# Mutating an antibody Fv against LptC

The target is the LPS export ABC transporter periplasmic protein LptC from Microbulbifer sp. GL-2.

Target sequence, whose residues carry no prefix: MLFYQDDQQKWRTESRQGAAYNRGERIVLSGDVEIDELPSPGGIKLQTPSITILPDKEFAETDRVVTISSGPNQTKGKGMRVYLDKDRVEILSDVKSNYDPD

Starting Fv, numbered sequentially along each of its heavy (H:) and light (L:) chains: VH: EVQLVESGGGLVQPGGSLRLSCVASGLSFDELVMSWVRQAPGKGLEWVSAISNDGGKTYYSDSVKGRFTISRDSSMNTLYLQMDSLRVEDTAVYFCARIIPVITRGIGPRFGYLDYWGQGTLVTVSS VL: QSVVTQPPSVSAAPGQKVTISCSGGSFGSKYSDVSWYQQLPGTAPKLLIYDDNRRPSGIPDRFSGSKSGTSATLDITGLQTGDEADYYCGTFDSSLNAWVFGGGTKLTVL

All structures and binding outcomes here are computed, not measured.

## Mutant 1: H:L32W and H:P101Q

Once H:L32W and H:P101Q are introduced, the Fv is predicted to bind more tightly than the starting design. In CDR-H1, leucine only grazes target L92, and tryptophan does little more, brushing L92 and S93. In CDR-H3, glutamine keeps proline's main-chain hydrogen bond with I91 but gives up its packing on Y99. Elsewhere, H:N53 replaces H:E31 in packing against D94, H:K57 loses its salt bridge to D100, and H:P109 leaves Y99. These contacts do not readily explain the gain, and neither mutation can be credited alone. The double mutant becomes the reference, the design to build on and compare against.

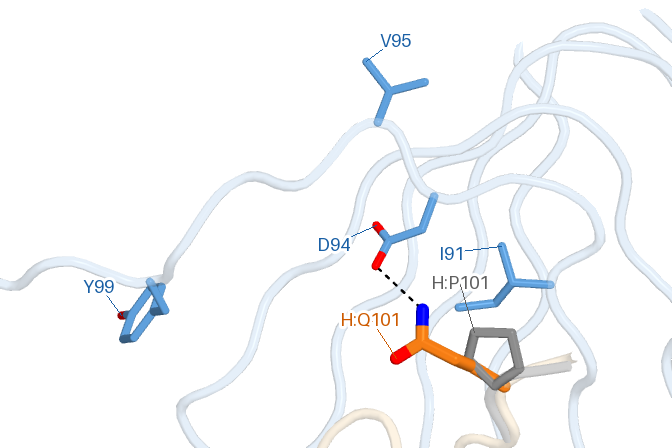
H:P101Q, with the old side chain in gray, the new one in orange, and target I91, D94, V95 and Y99 in blue. Here and below, any dashes link polar atoms that lie close in one sampled model; the text counts only contacts that most of the models share.

## Mutant 2: H:T104H and H:G106T

With H:T104H and H:G106T, predicted affinity falls far below that of the reference. Both original CDR-H3 residues hydrogen-bond to target S70 through their backbones. Larger side chains may distort this stretch of loop, but the mutant has no reliable modelled pose in which to check that idea. Both mutations are dropped.

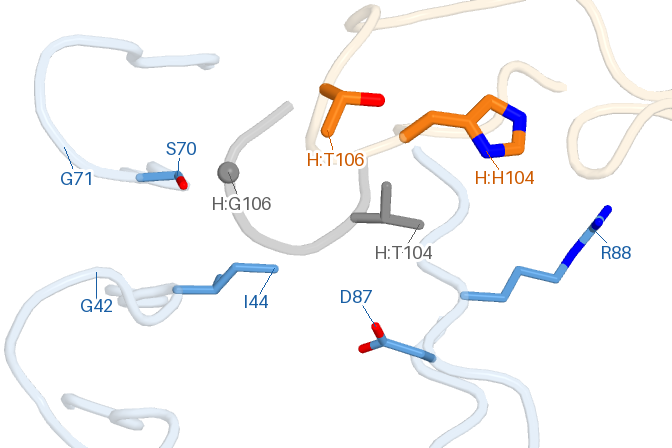
H:T104H and H:G106T with target I44, S70, G71 and D87.

## Mutant 3: H:T104N

The thing to know about H:T104N is that it greatly strengthens the modelled interaction. Asparagine keeps the backbone hydrogen bond to target S70 and adds a bond to the main chain of D87. Other residues also engage D87: H:R105 gains packing and a backbone hydrogen bond, and L:Y31 gains a hydrogen bond. The amide reaches farther than threonine's hydroxyl, which plausibly lets it secure this target loop. This mutant becomes the reference.

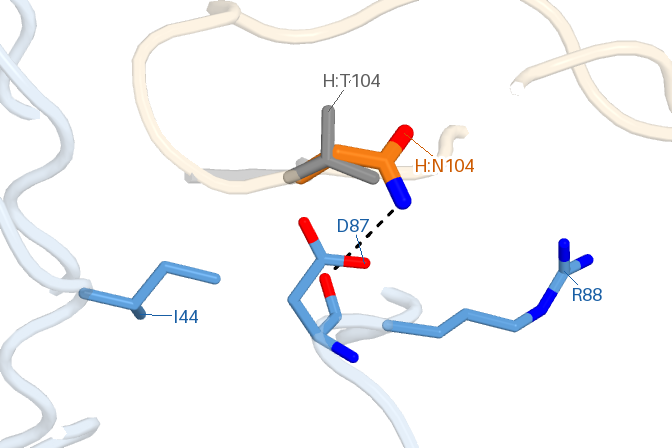
H:T104N beside target I44, D87 and R88.

## Mutant 4: H:Y113N

Given H:Y113N, the mutant is expected to fall far short of the reference in binding. The CDR-H3 tyrosine hydrogen-bonds to target R81 and E90 while resting against E90. Asparagine makes only a glancing contact with R88. Although polar, it is probably too short to replace a hydroxyl held out on an aromatic ring. Tyrosine stays.

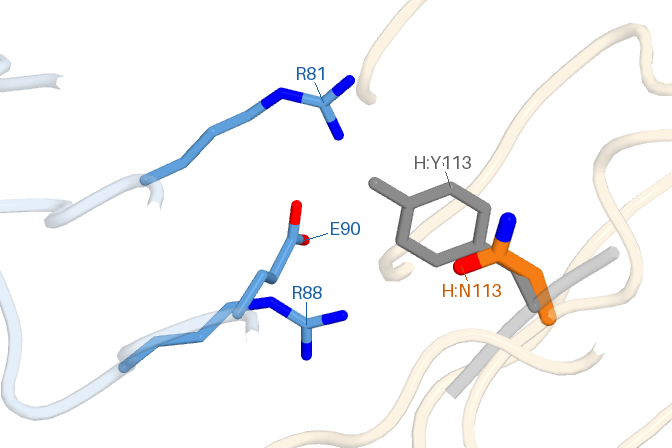
H:Y113N with target R81, R88 and E90.

## Mutant 5: H:G108Y

H:G108Y is predicted to make a much worse binder. This CDR-H3 glycine lightly touches target N73, and the tyrosine mutant cannot be placed on the target with confidence. So slight a contact does not explain the loss; the loop may need glycine's small size or backbone freedom. The reference is unchanged.

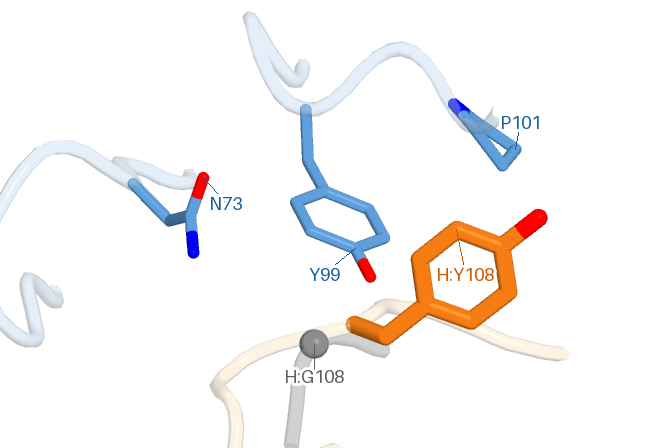
H:G108Y with target N73, Y99 and P101.

## Mutant 6: H:V102I and H:N104F

In this Fv, H:V102I with H:N104F sharply reduces predicted binding. Isoleucine lies against target R88 as valine does. Phenylalanine preserves the backbone bond to S70, but its side chain cannot hydrogen-bond to D87, and the bonds from H:R105 and L:Y31 to D87 also disappear. Loss of this network is a likely cause, although the isoleucine may contribute. Neither mutation is kept.

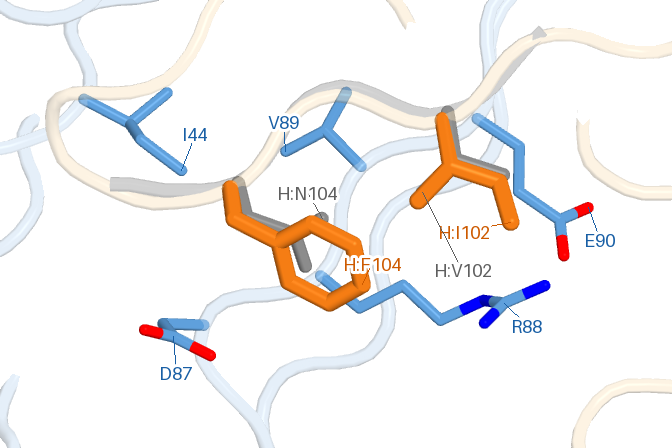
H:V102I and H:N104F among target I44, D87, R88, V89 and E90.

## Mutant 7: H:E31A and H:I103Y

Once H:E31A and H:I103Y are made, the Fv is expected to bind far more loosely. In CDR-H1, alanine retains the main-chain bond with target D94 and packs on S93 instead of V95. In CDR-H3, isoleucine sits against I68 and T75; tyrosine sits against I68 and I91, hydrogen-bonds to T75 and keeps the backbone pairing with V89. However, H:N104, H:G106 and H:I107 all lose their bonds to S70. The larger ring may displace the loop, though its effect is not isolated. The pair is discarded.

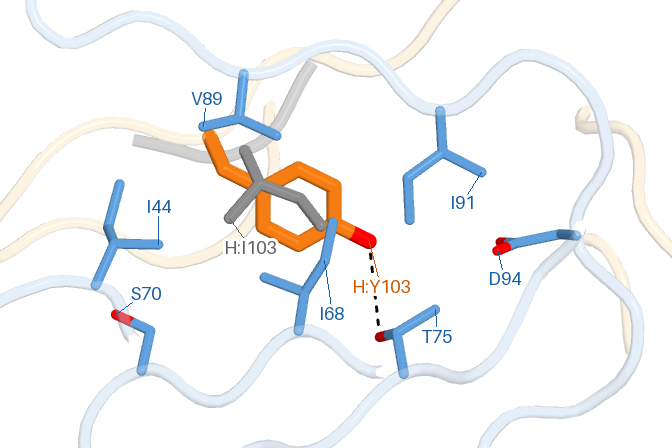
H:I103Y among target I68, S70, T75, V89 and I91.

## Mutant 8: H:Y113E

With H:Y113E, computed affinity is greatly diminished relative to the reference. Glutamate trades tyrosine's contacts with target R81 and E90 for a salt bridge to R88, and brings its negative charge close to E90. H:I100 also loses its packing on L92, and H:N104 its bond to D87. One new salt bridge apparently cannot offset the repulsion and lost contacts. Tyrosine is again retained.

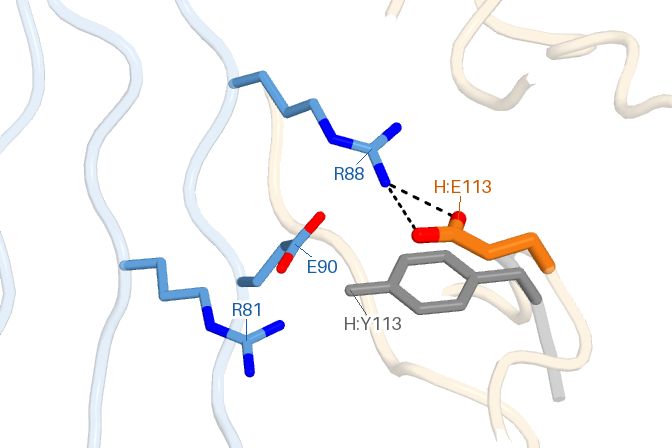
H:Y113E with target R81, R88 and E90.

## Mutant 9: H:E31F and H:N104D

The main point about H:E31F with H:N104D is that the pair greatly weakens the predicted interaction. Phenylalanine exchanges glutamate's contacts with target D94 and V95 for packing on V65, G77 and K78 and a backbone bond to S93. Aspartate keeps the S70 bond and forms a salt bridge with R88, but loses the bond to D87. H:R105 loses its bonds to P41 and D87 and its packing on G43. Aspartate lacks asparagine's side-chain hydrogen-bond donor, which may matter here, but either mutation could be responsible. The reference stands.

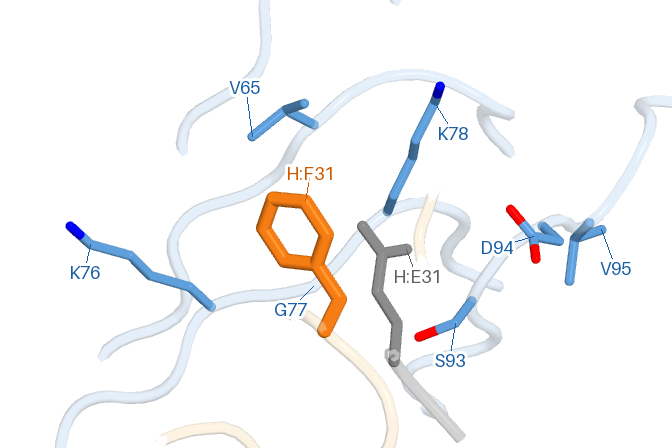
H:E31F with target V65, G77, K78, S93, D94 and V95.

## Mutant 10: L:R54K

Given L:R54K, the mutant is expected to bind less well than the reference. Either residue at this CDR-L2 position packs against target Y83 and lies near the positive charge of K86, but only arginine forms a salt bridge with D85. The shorter lysine seems to keep the repulsion while losing the attraction. Arginine stays.

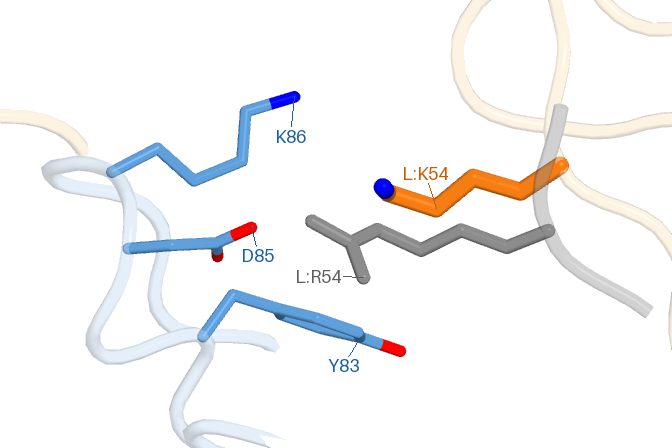
L:R54K beside target Y83, D85 and K86.

## Mutant 11: H:V102A and L:R54K

Together, H:V102A and L:R54K are predicted to give a much poorer binder. In the reference, valine rests on target R88, and arginine contacts Y83 and D85. No dependable pose emerges for the mutant. Trimming valine may remove useful packing on top of the cost already seen for lysine. Neither mutation is carried forward.

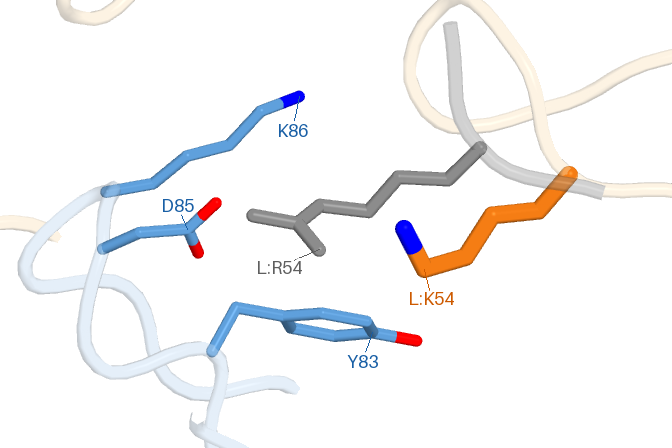
L:R54K with target Y83, D85 and K86.

## Mutant 12: H:E31W and L:D51W

In this Fv, H:E31W with L:D51W severely reduces modelled binding. H:E31 normally contacts target D94 and V95, while L:D51 in CDR-L2 forms salt bridges to K86 and R88. Two bulky, neutral rings replace two acids, so crowding and lost charge pairing are both plausible, but the pose is too uncertain to decide. Both mutations are set aside.

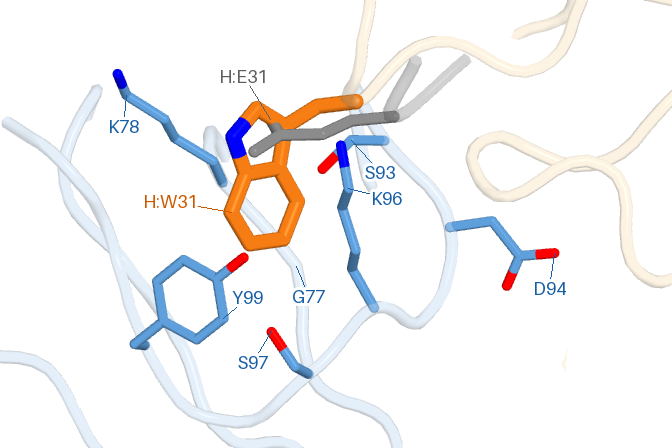
H:E31W with target G77, K78, S93, D94 and K96.

## Mutant 13: L:D51G

Once L:D51G is in place, the Fv is predicted to bind more loosely. Glycine gives up aspartate's salt bridges to target K86 and R88 and scarcely reaches R88 at all. H:R105 also loses its backbone bond to D87. This suggests that the two basic target residues favor an acidic partner, and aspartate is kept.

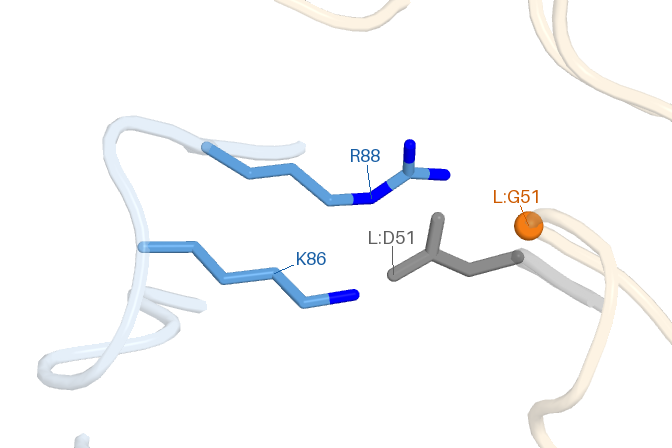
L:D51G beside target K86 and R88.

## Mutant 14: H:G106Y

With H:G106Y, predicted affinity drops far below that of the reference. Glycine's backbone bond to target S70 disappears, and tyrosine merely brushes D87. H:N104 loses its bonds to S70 and D87, and H:R105 its bond to P39. Meanwhile, H:V33 and H:N53 gain contacts with D94, and the similarly charged H:D54 comes close to it. The Fv appears to shift because its loop cannot accommodate the ring. Glycine stays.

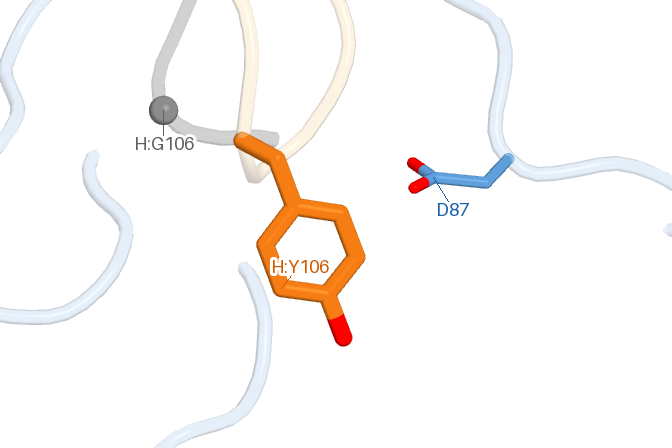
H:G106Y near target D87, with the old binder laid onto the new pose.

## Mutant 15: H:V102T

The thing to note about H:V102T is that it greatly weakens the computed interaction. Threonine packs on target R88 just as valine does. L:D51 gains packing on K86, and H:R110 is no longer near the like charge of R88. These contacts do not account for the loss. One possibility is that replacing a methyl with a hydroxyl buries a polar group without a partner. Valine is retained.

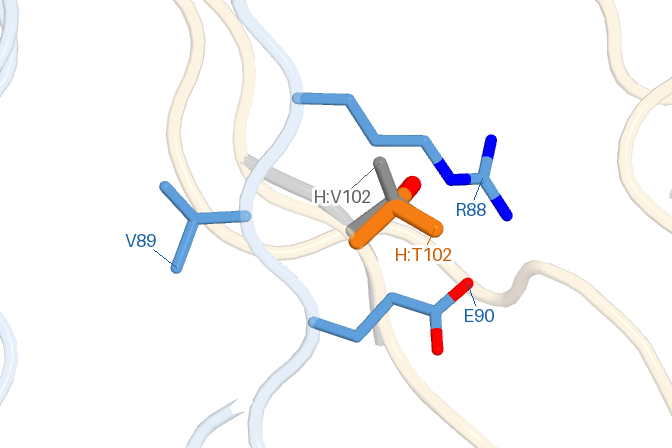
H:V102T with target R88, V89 and E90.

## Mutant 16: L:Y31R

Given L:Y31R, the mutant is expected to bind far less well than the reference. In CDR-L1, tyrosine's hydrogen bond to target D87 becomes a salt bridge from arginine, a change that does not itself explain the result. The cost of desolvating and ordering a flexible, charged side chain may outweigh the attraction. The mutation is dropped.

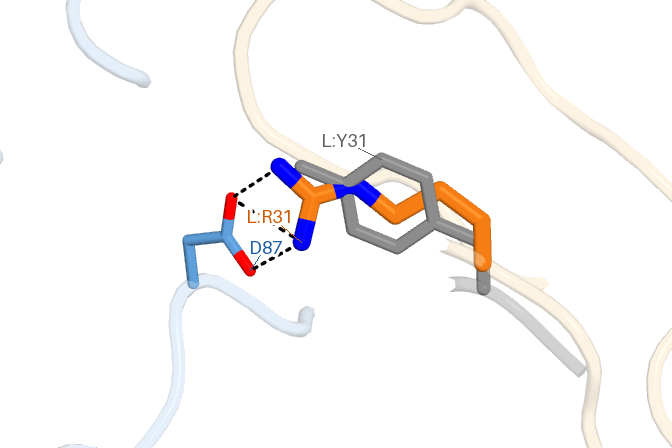
L:Y31R beside target D87.

## Mutant 17: H:N53G

H:N53G is predicted to make a better binder. In the reference, this CDR-H2 asparagine packs against target D94 and hydrogen-bonds to its backbone, whereas glycine hardly touches it. Losing contacts does not explain an improvement, but glycine may relieve crowding or backbone strain. This mutant becomes the reference.

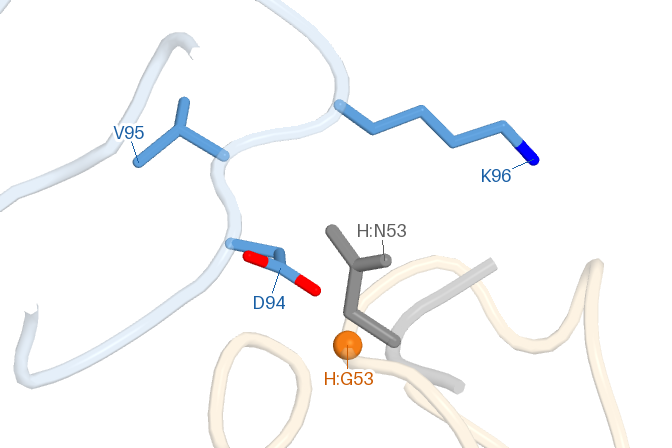
H:N53G with target D94, V95 and K96.

## The resulting design

The best design is mutant 17, which carries H:L32W, H:N53G, H:P101Q and H:T104N and is predicted to bind far better than the starting Fv.

Its sequence: VH: EVQLVESGGGLVQPGGSLRLSCVASGLSFDEWVMSWVRQAPGKGLEWVSAISGDGGKTYYSDSVKGRFTISRDSSMNTLYLQMDSLRVEDTAVYFCARIIQVINRGIGPRFGYLDYWGQGTLVTVSS VL: QSVVTQPPSVSAAPGQKVTISCSGGSFGSKYSDVSWYQQLPGTAPKLLIYDDNRRPSGIPDRFSGSKSGTSATLDITGLQTGDEADYYCGTFDSSLNAWVFGGGTKLTVL

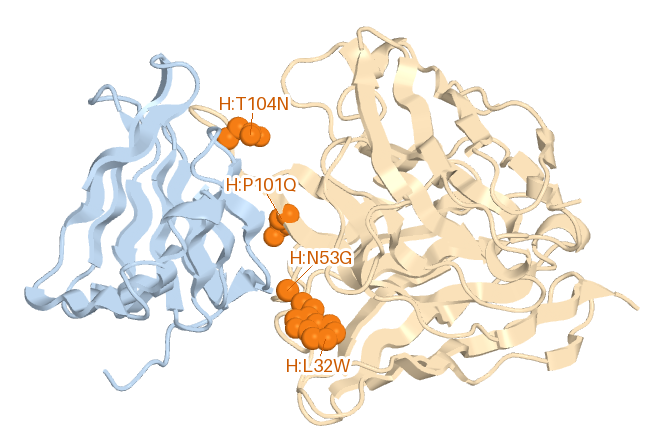
The whole final complex, with the target in pale blue, the binder in pale orange and the side chains that differ from the start as orange spheres.

## What LptC wants from a binder

The predictions favor a CDR-H3 that pairs its backbone with a target strand, H:Q101 with I91 and H:I103 with V89. Aliphatic side chains supply packing: H:I100 on E90 and L92, H:V102 on R88, and H:I103 on I68 and T75. Further along, a neutral amide at H:104 suits the backbone of D87, H:R105 pairs with E37, and the loop backbone holds S70. Glycine is preferred to tyrosine at H:106 and H:108, while H:113 favors tyrosine to reach R81 and E90.

In the light chain, the modelled interface uses acids at L:33 and L:51 against R88, the latter also pairing with K86. It favors arginine at L:54 for D85 and tyrosine at L:31 for D87. Around target I91 to D94, the predictions prefer glycine at H:53, and H:W32 with H:Q101 as a pair.

The predictions argue against bulk at the CDR-H3 glycines, a hydroxyl at H:102, short polar replacements at H:113, and mutations that break the hydrogen bonds to S70 and D87. They also caution against trading an established hydrogen bond for a salt bridge, since every mutant here that does so is predicted to bind far more weakly.